Interviewer: The target is a bacterial ribonuclease P protein component, with this sequence: MQVSEFCFPQKYKLKSSDDFRKVFAFRLKFSNAHLALYAMPNGFSFNRLGVAVGKINGNAVVRNRIKRLLREAFRLTREQHHHQGFDLVVVPKKGCLLEILVLQESFLKLTSQGMKFINDKKPR

The starting binder is: QQEEYDNYEIFYIIILIAETMFGDEITDEIIQKLYKAFKRAAAKSKSFDKILDAVFKELEKLLKQ

A model of the two together, with the target as the first chain:
Amino acid sequence: MQVSEFCFPQKYKLKSSDDFRKVFAFRLKFSNAHLALYAMPNGFSFNRLGVAVGKINGNAVVRNRIKRLLREAFRLTREQHHHQGFDLVVVPKKGCLLEILVLQESFLKLTSQGMKFINDKKPR
Amino acid sequence: QQEEYDNYEIFYIIILIAETMFGDEITDEIIQKLYKAFKRAAAKSKSFDKILDAVFKELEKLLKQ
């Protein structure tokens, strides 16, 4: 029951460049007006998140705010998506509304699209 | 595969990941090294997988420094 650093937030965090590479190599992408979401099945009973933001998204203050909002949106929606078992990389788009409710809704819609896609391809 | 990546999207995403992982330690030199790795790989192959692997290998090398 004791949460270690690797259980939270490390448990839910993509950490290495190899983690990110594998998600992009799977070539599964969903997007809306706010976010691009890259997804790969991970074999766990929970989702993990990596946030990719850079200088094109703003200065350090803005980038840190984006990271915190996206991690919070992931946390607040976890009950609805944790069973999916995806490694997720999220990239905010130009014009993304940086509001927690908008980001929560985007996460739920995009992860549902990912799950539907995988389930539709599953019978092999 | 729902969407195809093009080479600019591959490089853009890799730069975003590099900036995320290096944080304040990111430098123009690191970006240029990743760009050179991307150009070398793209000149040798049109394979998405080969280009991705080459640039991520360079990224991992730089993260260990």
């Amino acid at each position: 029951m004791q949460v270690s650093e690797f259980c939270f937030p490390q448990k839910y965090k993509l950490k290495s460049s190899d983690d990110f590479r594998k998600v992009f190599a799977f070539r599964l992408k969903f997007s809306n007006a706010h976010l691009a979401l890259y997804a790969m099945p991970n074999g766990f009973s929970f989702n993990r998140l990596g946030v990719a933001v850079g200088k094109i998204n703003g200065n350090a203050v803005v980038r840190n705010r984006i990271k915190r909002l996206l991690r919070e949106a992931f946390r607040l929606t976890r009950e609805q998506h944790h069973h999916q078992g995806f490694d997720l990389v999220v990239v905010p788009k130009k014009g993304c509304l940086l509001e927690i409710l908008v980001l929560q809704e985007s996460f739920l819609k995009l992860t549902s699209q990912g799950m539907k896609f995988i389930n539709d391809k599953k019978p092999r | 595969q729902q969407e195809e990546y093009d080479n600019y999207e591959i490089f853009y995403i890799i730069i975003l990941i590099a900036e995320t992982m290096f944080g304040d330690e990111i430098t123009d030199e690191i970006i240029q090294k990743l760009y050179k790795a991307f150009k070398r790989a793209a000149a040798k192959s049109k394979s998405f997988d080969k280009i991705l692997d080459a640039v991520f290998k360079e990224l991992e090398k730089l993260l260990k420094q």

How does it sit?

Designer: All structures and outcomes here are computed predictions, with nothing measured in the laboratory. The binder's first helix lies across the target's Phe20, Phe24, Tyr38 and Ala52 through Ile13, Leu16 and Ile17. Its third helix brings Phe48, Leu52 and Phe56 against the target helix spanning Ser17 to Ala25. The binder's Glu3 and Glu9 form salt bridges with the target's Lys29.

Interviewer: The first variant takes isoleucine 13 to leucine and threonine 20 to valine. Ile13 touches the target's Phe24 and Tyr38, and Thr20 hydrogen-bonds to its Val53 backbone. What happens?

Designer: It ranks higher and becomes the running best. Leu13 keeps both aromatic partners, Val20 meets the target's Ala52, and the binder's Leu16 reaches the target's Val91. Better nonpolar packing may outweigh the lost hydrogen bond, though neither change is isolated.

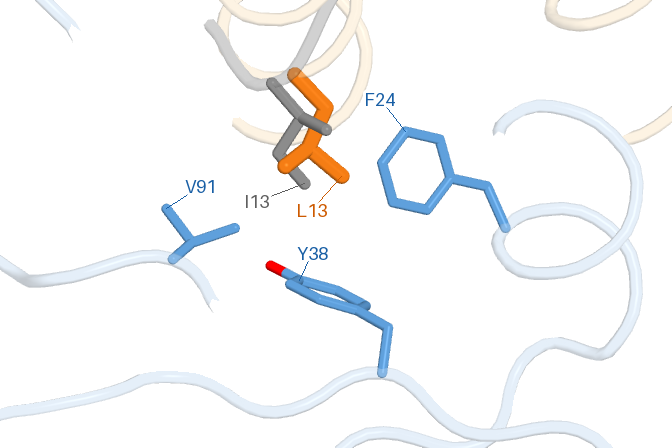
Isoleucine 13 to leucine by the target's Phe24, Tyr38 and Val91, with the old side chain gray, the new orange and the target blue. Only one of the repeated predictions is pictured each time, with dashes for its possible hydrogen bonds; a bond that most other predictions lack is treated as absent in the text.

Interviewer: What about glutamate 3 to histidine? Glu3 has a salt bridge and a backbone bond with the target's Lys29, plus hydrogen bonds to its Ser31.

Designer: This ranks far higher and is carried forward. His3 lies against the target's Arg27 and Lys29, and its backbone now pairs with Arg27. I infer that the shifted loop fits well enough to repay the lost salt bridge.

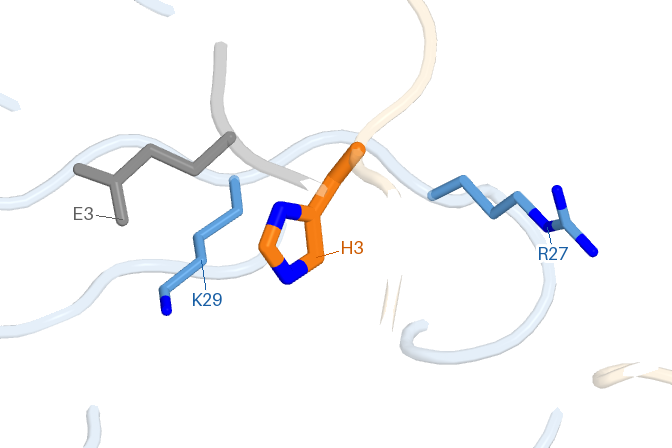
Glutamate 3 to histidine by the target's Arg27 and Lys29, with the old binder laid onto the new pose.

Interviewer: Take leucine 52 to aspartate. Leu52 rests against the target's Arg21, Phe24 and Ala25.

Designer: The variant ranks far lower, so the running best stays. The binder adopts a different pose, with Asp52 forming salt bridges to the target's Arg27 and Lys29 and a hydrogen bond to its Tyr38. Burying a charge beside Phe24 is probably too costly for the original arrangement.

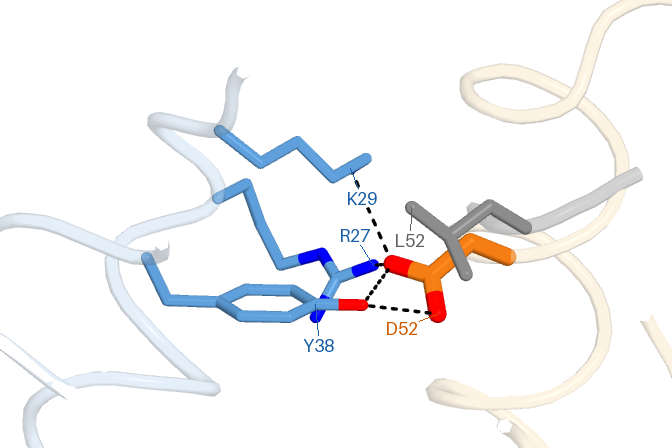
Leucine 52 to aspartate with the target's Arg27, Lys29 and Tyr38, the old binder laid onto the new pose.

Interviewer: And isoleucine 17 to valine with phenylalanine 56 to lysine? Ile17 touches the target's Phe20 and Phe24, and Phe56 its Ser17, Arg21 and Phe24.

Designer: Far lower than the running best. Val17 keeps both rings as partners, but Lys56 makes no lasting contact, and the binder's Leu52 loses the target's Phe24 and Ala25. Thinner hydrophobic cover is a plausible cause, and either change could contribute.

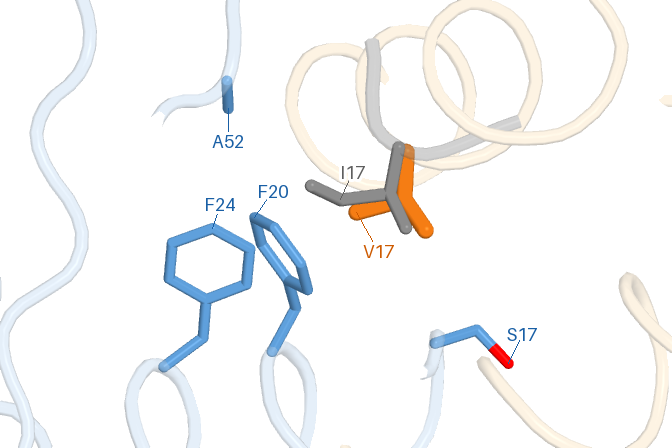
Isoleucine 17 to valine with the target's Ser17, Phe20, Phe24 and Ala52.

Interviewer: Another combines glutamine 2 to asparagine, phenylalanine 48 to tryptophan, phenylalanine 56 to tyrosine and glutamate 60 to lysine. On the target, Gln2 touches Arg27, both phenylalanines touch Phe24, and Glu60 hydrogen-bonds to Ser17 near Asp18.

Designer: Together they rank far lower. Tyr56 hydrogen-bonds to the target's Ser17 and Asp18, and Lys60 forms a salt bridge with that aspartate. But binder positions 48, 52 and 56 all lose the target's Phe24, which may cost more than the polar bonds return.

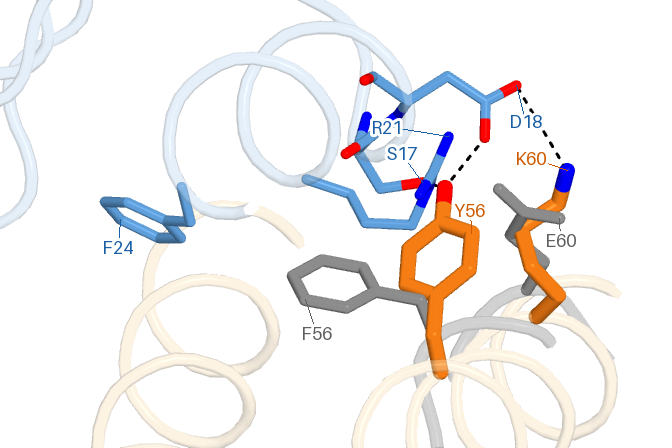
Phenylalanine 56 to tyrosine and glutamate 60 to lysine with the target's Ser17, Asp18, Arg21 and Phe24.

Interviewer: Consider isoleucine 17 to arginine, phenylalanine 56 to valine, leucine 59 to phenylalanine and glutamate 60 to arginine. The first two old residues cover the target's Phe24, Leu59 grazes its Ser17, and Glu60 bonds to that serine.

Designer: That ranks far lower, and the binder cannot be placed reliably, so there are no contacts to interpret. A charge entering the aromatic patch while a large ring leaves could explain it.

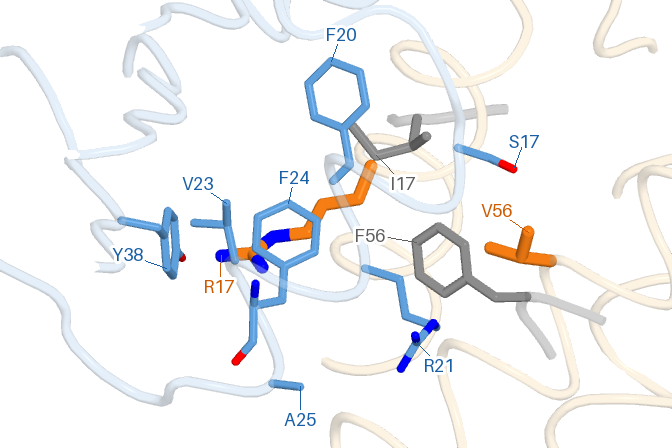
Isoleucine 17 to arginine and phenylalanine 56 to valine, laid onto the earlier pose near the target's Phe20, Arg21 and Phe24.

Interviewer: How about glutamine 1 to histidine? Gln1 only brushes the target's Phe117.

Designer: The ranking is about the same, and the change is not kept. His1 just grazes the target's Arg27 and Phe117, so this terminal position seems to contribute little.

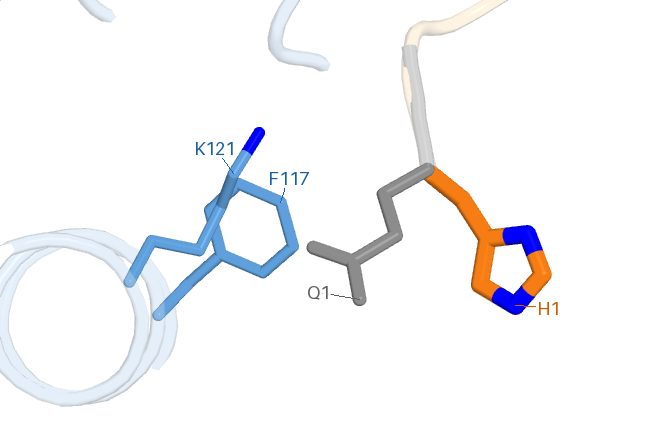
Glutamine 1 to histidine with the target's Phe117 and Lys121.

Interviewer: Now glutamine 2 to proline, glutamate 19 to lysine, methionine 21 to isoleucine and aspartate 49 to glutamate. On the target, Gln2 touches Arg27, Glu19 bonds to the Lys55 backbone, Met21 meets Ser16, and Asp49 has a salt bridge with Arg27.

Designer: This set ranks lower. Pro2 and Glu49 preserve their contacts, and Ile21 shifts to the target's Ser17. Lys19 loses the hydrogen bond and puts positive charge beside the target's Lys55. Repulsion is a reasonable suspect, though it isn't tested separately.

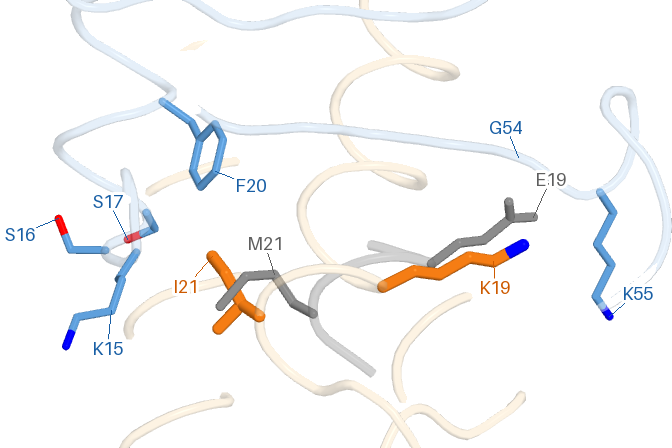
Methionine 21 to isoleucine and glutamate 19 to lysine with the target's Ser16, Ser17 and Lys55.

Interviewer: What does methionine 21 to lysine do, given that Met21 lies against the target's Ser16?

Designer: It ranks lower. Lys21 hydrogen-bonds to the backbone of the target's Lys15 but gives up Ser16. An uncharged chain probably suits this lysine-rich loop better.

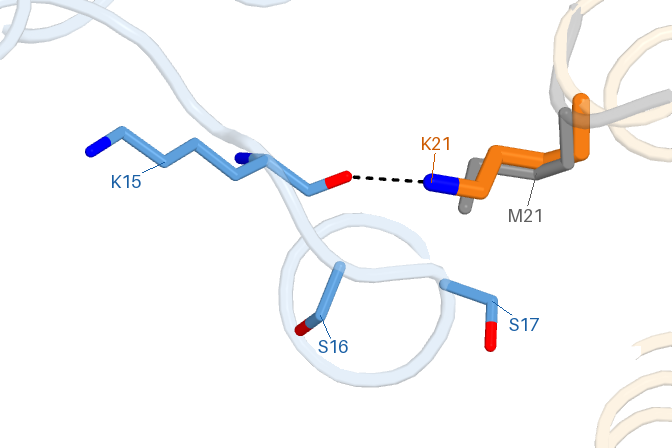
Methionine 21 to lysine with the target's Lys15, Ser16 and Ser17.

Interviewer: In the third helix, take phenylalanine 48 to tyrosine, aspartate 53 to asparagine, leucine 59 to asparagine and leucine 63 to isoleucine. Phe48 touches the target's Phe24, Ala25 and Arg27, while Asp53 skims its Arg21 and the leucines its Ser17.

Designer: The result ranks lower. Asn53 and Asn59 gain hydrogen bonds to the target's Arg21 and Ser17, but Tyr48 and Ile63 have no stable partner, and the binder's Glu60 loses its bond. Losing the ring's packing may matter most.

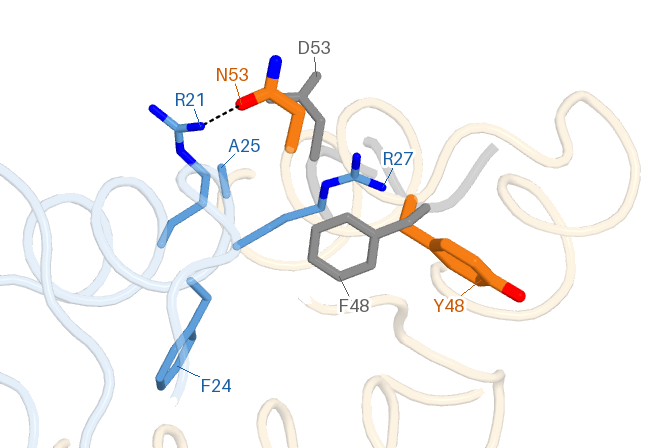
Phenylalanine 48 to tyrosine and aspartate 53 to asparagine with the target's Arg21, Phe24, Ala25 and Arg27.

Interviewer: And aspartate 49 to threonine, where Asp49 has that salt bridge to the target's Arg27?

Designer: It ranks about level, leaving the running best in place. Thr49 makes no regular contact, while the binder's Gln2 gains a hydrogen bond to the same arginine. The bridge appears dispensable, perhaps because that bond compensates.

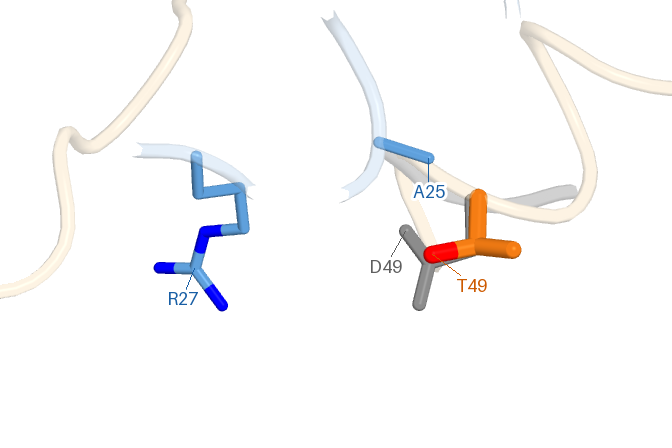
Aspartate 49 to threonine with the target's Ala25 and Arg27.

Interviewer: What of leucine 52 to tyrosine? Again, Leu52 touches the target's Arg21, Phe24 and Ala25.

Designer: Tyrosine ranks lower here. It keeps Arg21 and Ala25 and bonds to the Arg21 backbone, but leaves Phe24. The binder's Glu9 and Glu19 also lose hydrogen bonds, suggesting that, in these surroundings, the larger ring disturbs the wider fit.

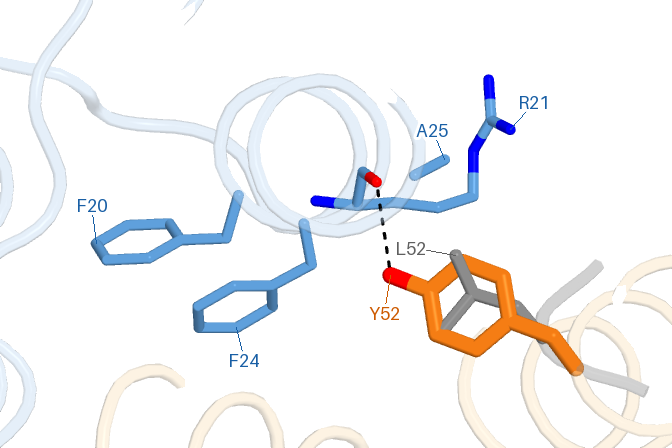
Leucine 52 to tyrosine with the target's Phe20, Arg21, Phe24 and Ala25.

Interviewer: And leucine 52 to asparagine, starting from those same contacts?

Designer: That also ranks lower. Asn52 hardly reaches the target's Arg21 and Ala25, and the binder's Leu16 loses the target's Val91. A short polar side chain probably leaves this spot underfilled.

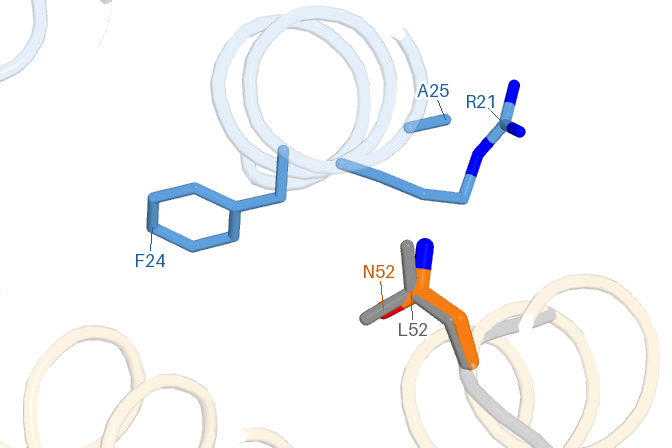
Leucine 52 to asparagine with the target's Arg21, Phe24 and Ala25.

Interviewer: Suppose glutamate 4 to proline accompanies methionine 21 to lysine. Glu4 brushes the target's Arg27, and Met21 touches its Ser16.

Designer: The pair ranks far lower. Lys21 again bonds to the target's Lys15 backbone, and Pro4 makes no consistent contact. Since the lysine alone costs less, proline seems to add a penalty, possibly by constraining the backbone beside the binder's His3.

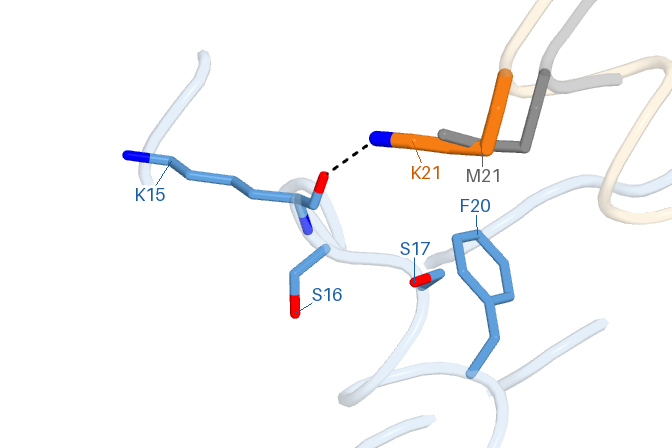
Methionine 21 to lysine with the target's Lys15, Ser16, Ser17 and Phe20.

Interviewer: How does glutamine 2 to tyrosine fare? Gln2 sits against the target's Arg27.

Designer: Its rank is essentially unchanged, so it isn't adopted. Tyr2 touches the target's Phe26, Arg27 and Phe117, while the binder's His3 stops packing against Arg27. The gain and loss may cancel.

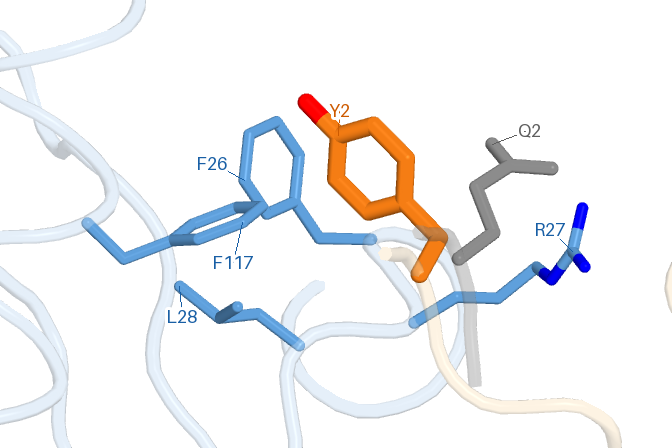
Glutamine 2 to tyrosine with the target's Phe26, Arg27, Leu28 and Phe117.

Interviewer: Take glutamate 19 to methionine, phenylalanine 22 to tyrosine, leucine 52 to tyrosine and lysine 64 to alanine. Glu19 touches the target's Lys55 and bonds to its backbone, Leu52 meets its Arg21, Phe24 and Ala25, and Phe22 and Lys64 have no regular target partner.

Designer: This ranks higher, and all four enter the running best. Met19 lies along the target's Lys55 and Arg63, whose long stems can offer nonpolar surface. Tyr52 rests on the target's Arg21 and bonds to its Ser17, while Tyr22 and Ala64 stay off the interface. The binder's Ile17 and Val20 also gain packing. Tyr52 alone ranks lower, so its effect may depend on its company, and no single change earns the credit.

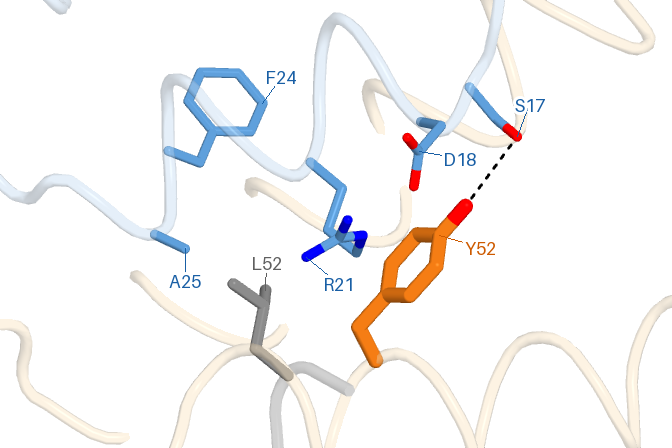
Leucine 52 to tyrosine with the target's Ser17, Asp18, Arg21, Phe24 and Ala25.

Interviewer: What about tyrosine 5 to tryptophan with isoleucine 17 to leucine? Tyr5 touches the target's Phe24, Arg27 and Tyr38 and bonds to the Phe24 backbone. Ile17 touches its Ser17, Phe20, Arg21 and Phe24.

Designer: They rank far lower. Trp5 keeps the packing but loses the hydrogen bond, Leu17 loses the target's Ser17, and the binder's Met21 loses the target's Ser16. Exact shape may matter here, though these small losses don't fully explain the drop.

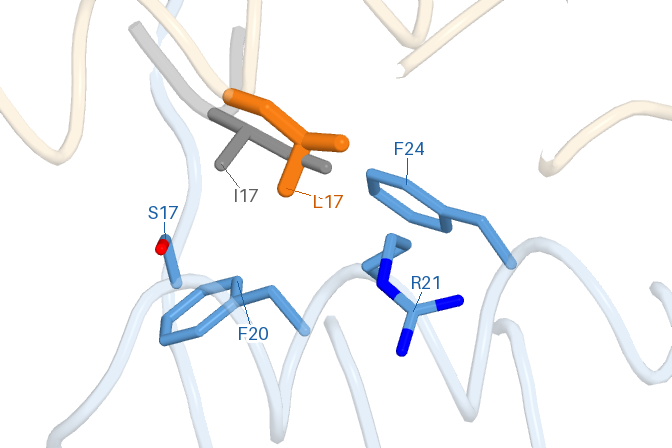
Isoleucine 17 to leucine with the target's Ser17, Phe20, Arg21 and Phe24.

Interviewer: Which design is best overall?

Designer: The one carrying His3, Leu13, Met19, Val20, Tyr22, Tyr52 and Ala64. It ranks far higher than the start, with a confidently predicted interface. Its sequence is: QQHEYDNYEIFYLIILIAMVMYGDEITDEIIQKLYKAFKRAAAKSKSFDKIYDAVFKELEKLLAQ

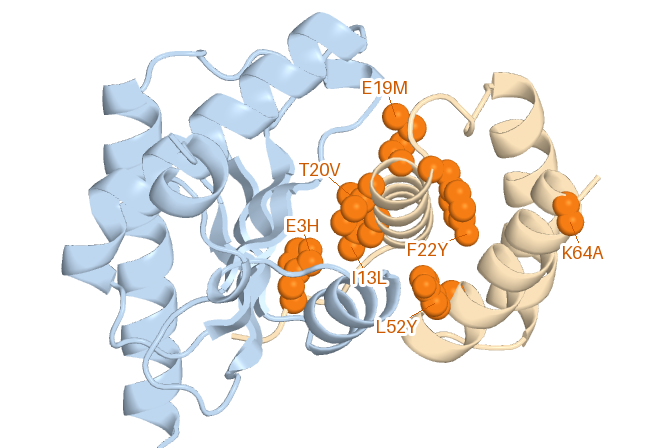
The final complex, with the target pale blue, the binder pale orange and side chains that differ from the start as orange spheres.

Interviewer: So what does this target want from a binder?

Designer: The predictions favor hydrophobic cover over the target's Phe20, Phe24, Tyr38 and Ala52, supplied by the binder's Leu13, Leu16, Ile17, Val20 and Phe48. Every variant altering Ile17, Phe48 or Phe56 ranks lower, though always alongside other changes. Beside that patch, they favor the binder's His3 pairing with the target's Arg27 backbone, and the best design retains Tyr5 bonded to the target's Phe24 backbone and Glu9 bridging to its Lys29.

Binder position 52 suits leucine, or tyrosine with the accompanying changes, and methionine serves at 19 and 21 beside the target's basic residues. Positions 1, 2 and 49 tolerate some variation. The predictions argue against short polar residues at 52, lysine at 21 and, less directly, lysine at 19, proline at 4 and charge in the aromatic patch. Extra hydrogen bonds and salt bridges generally don't repay lost packing around the target's Phe24.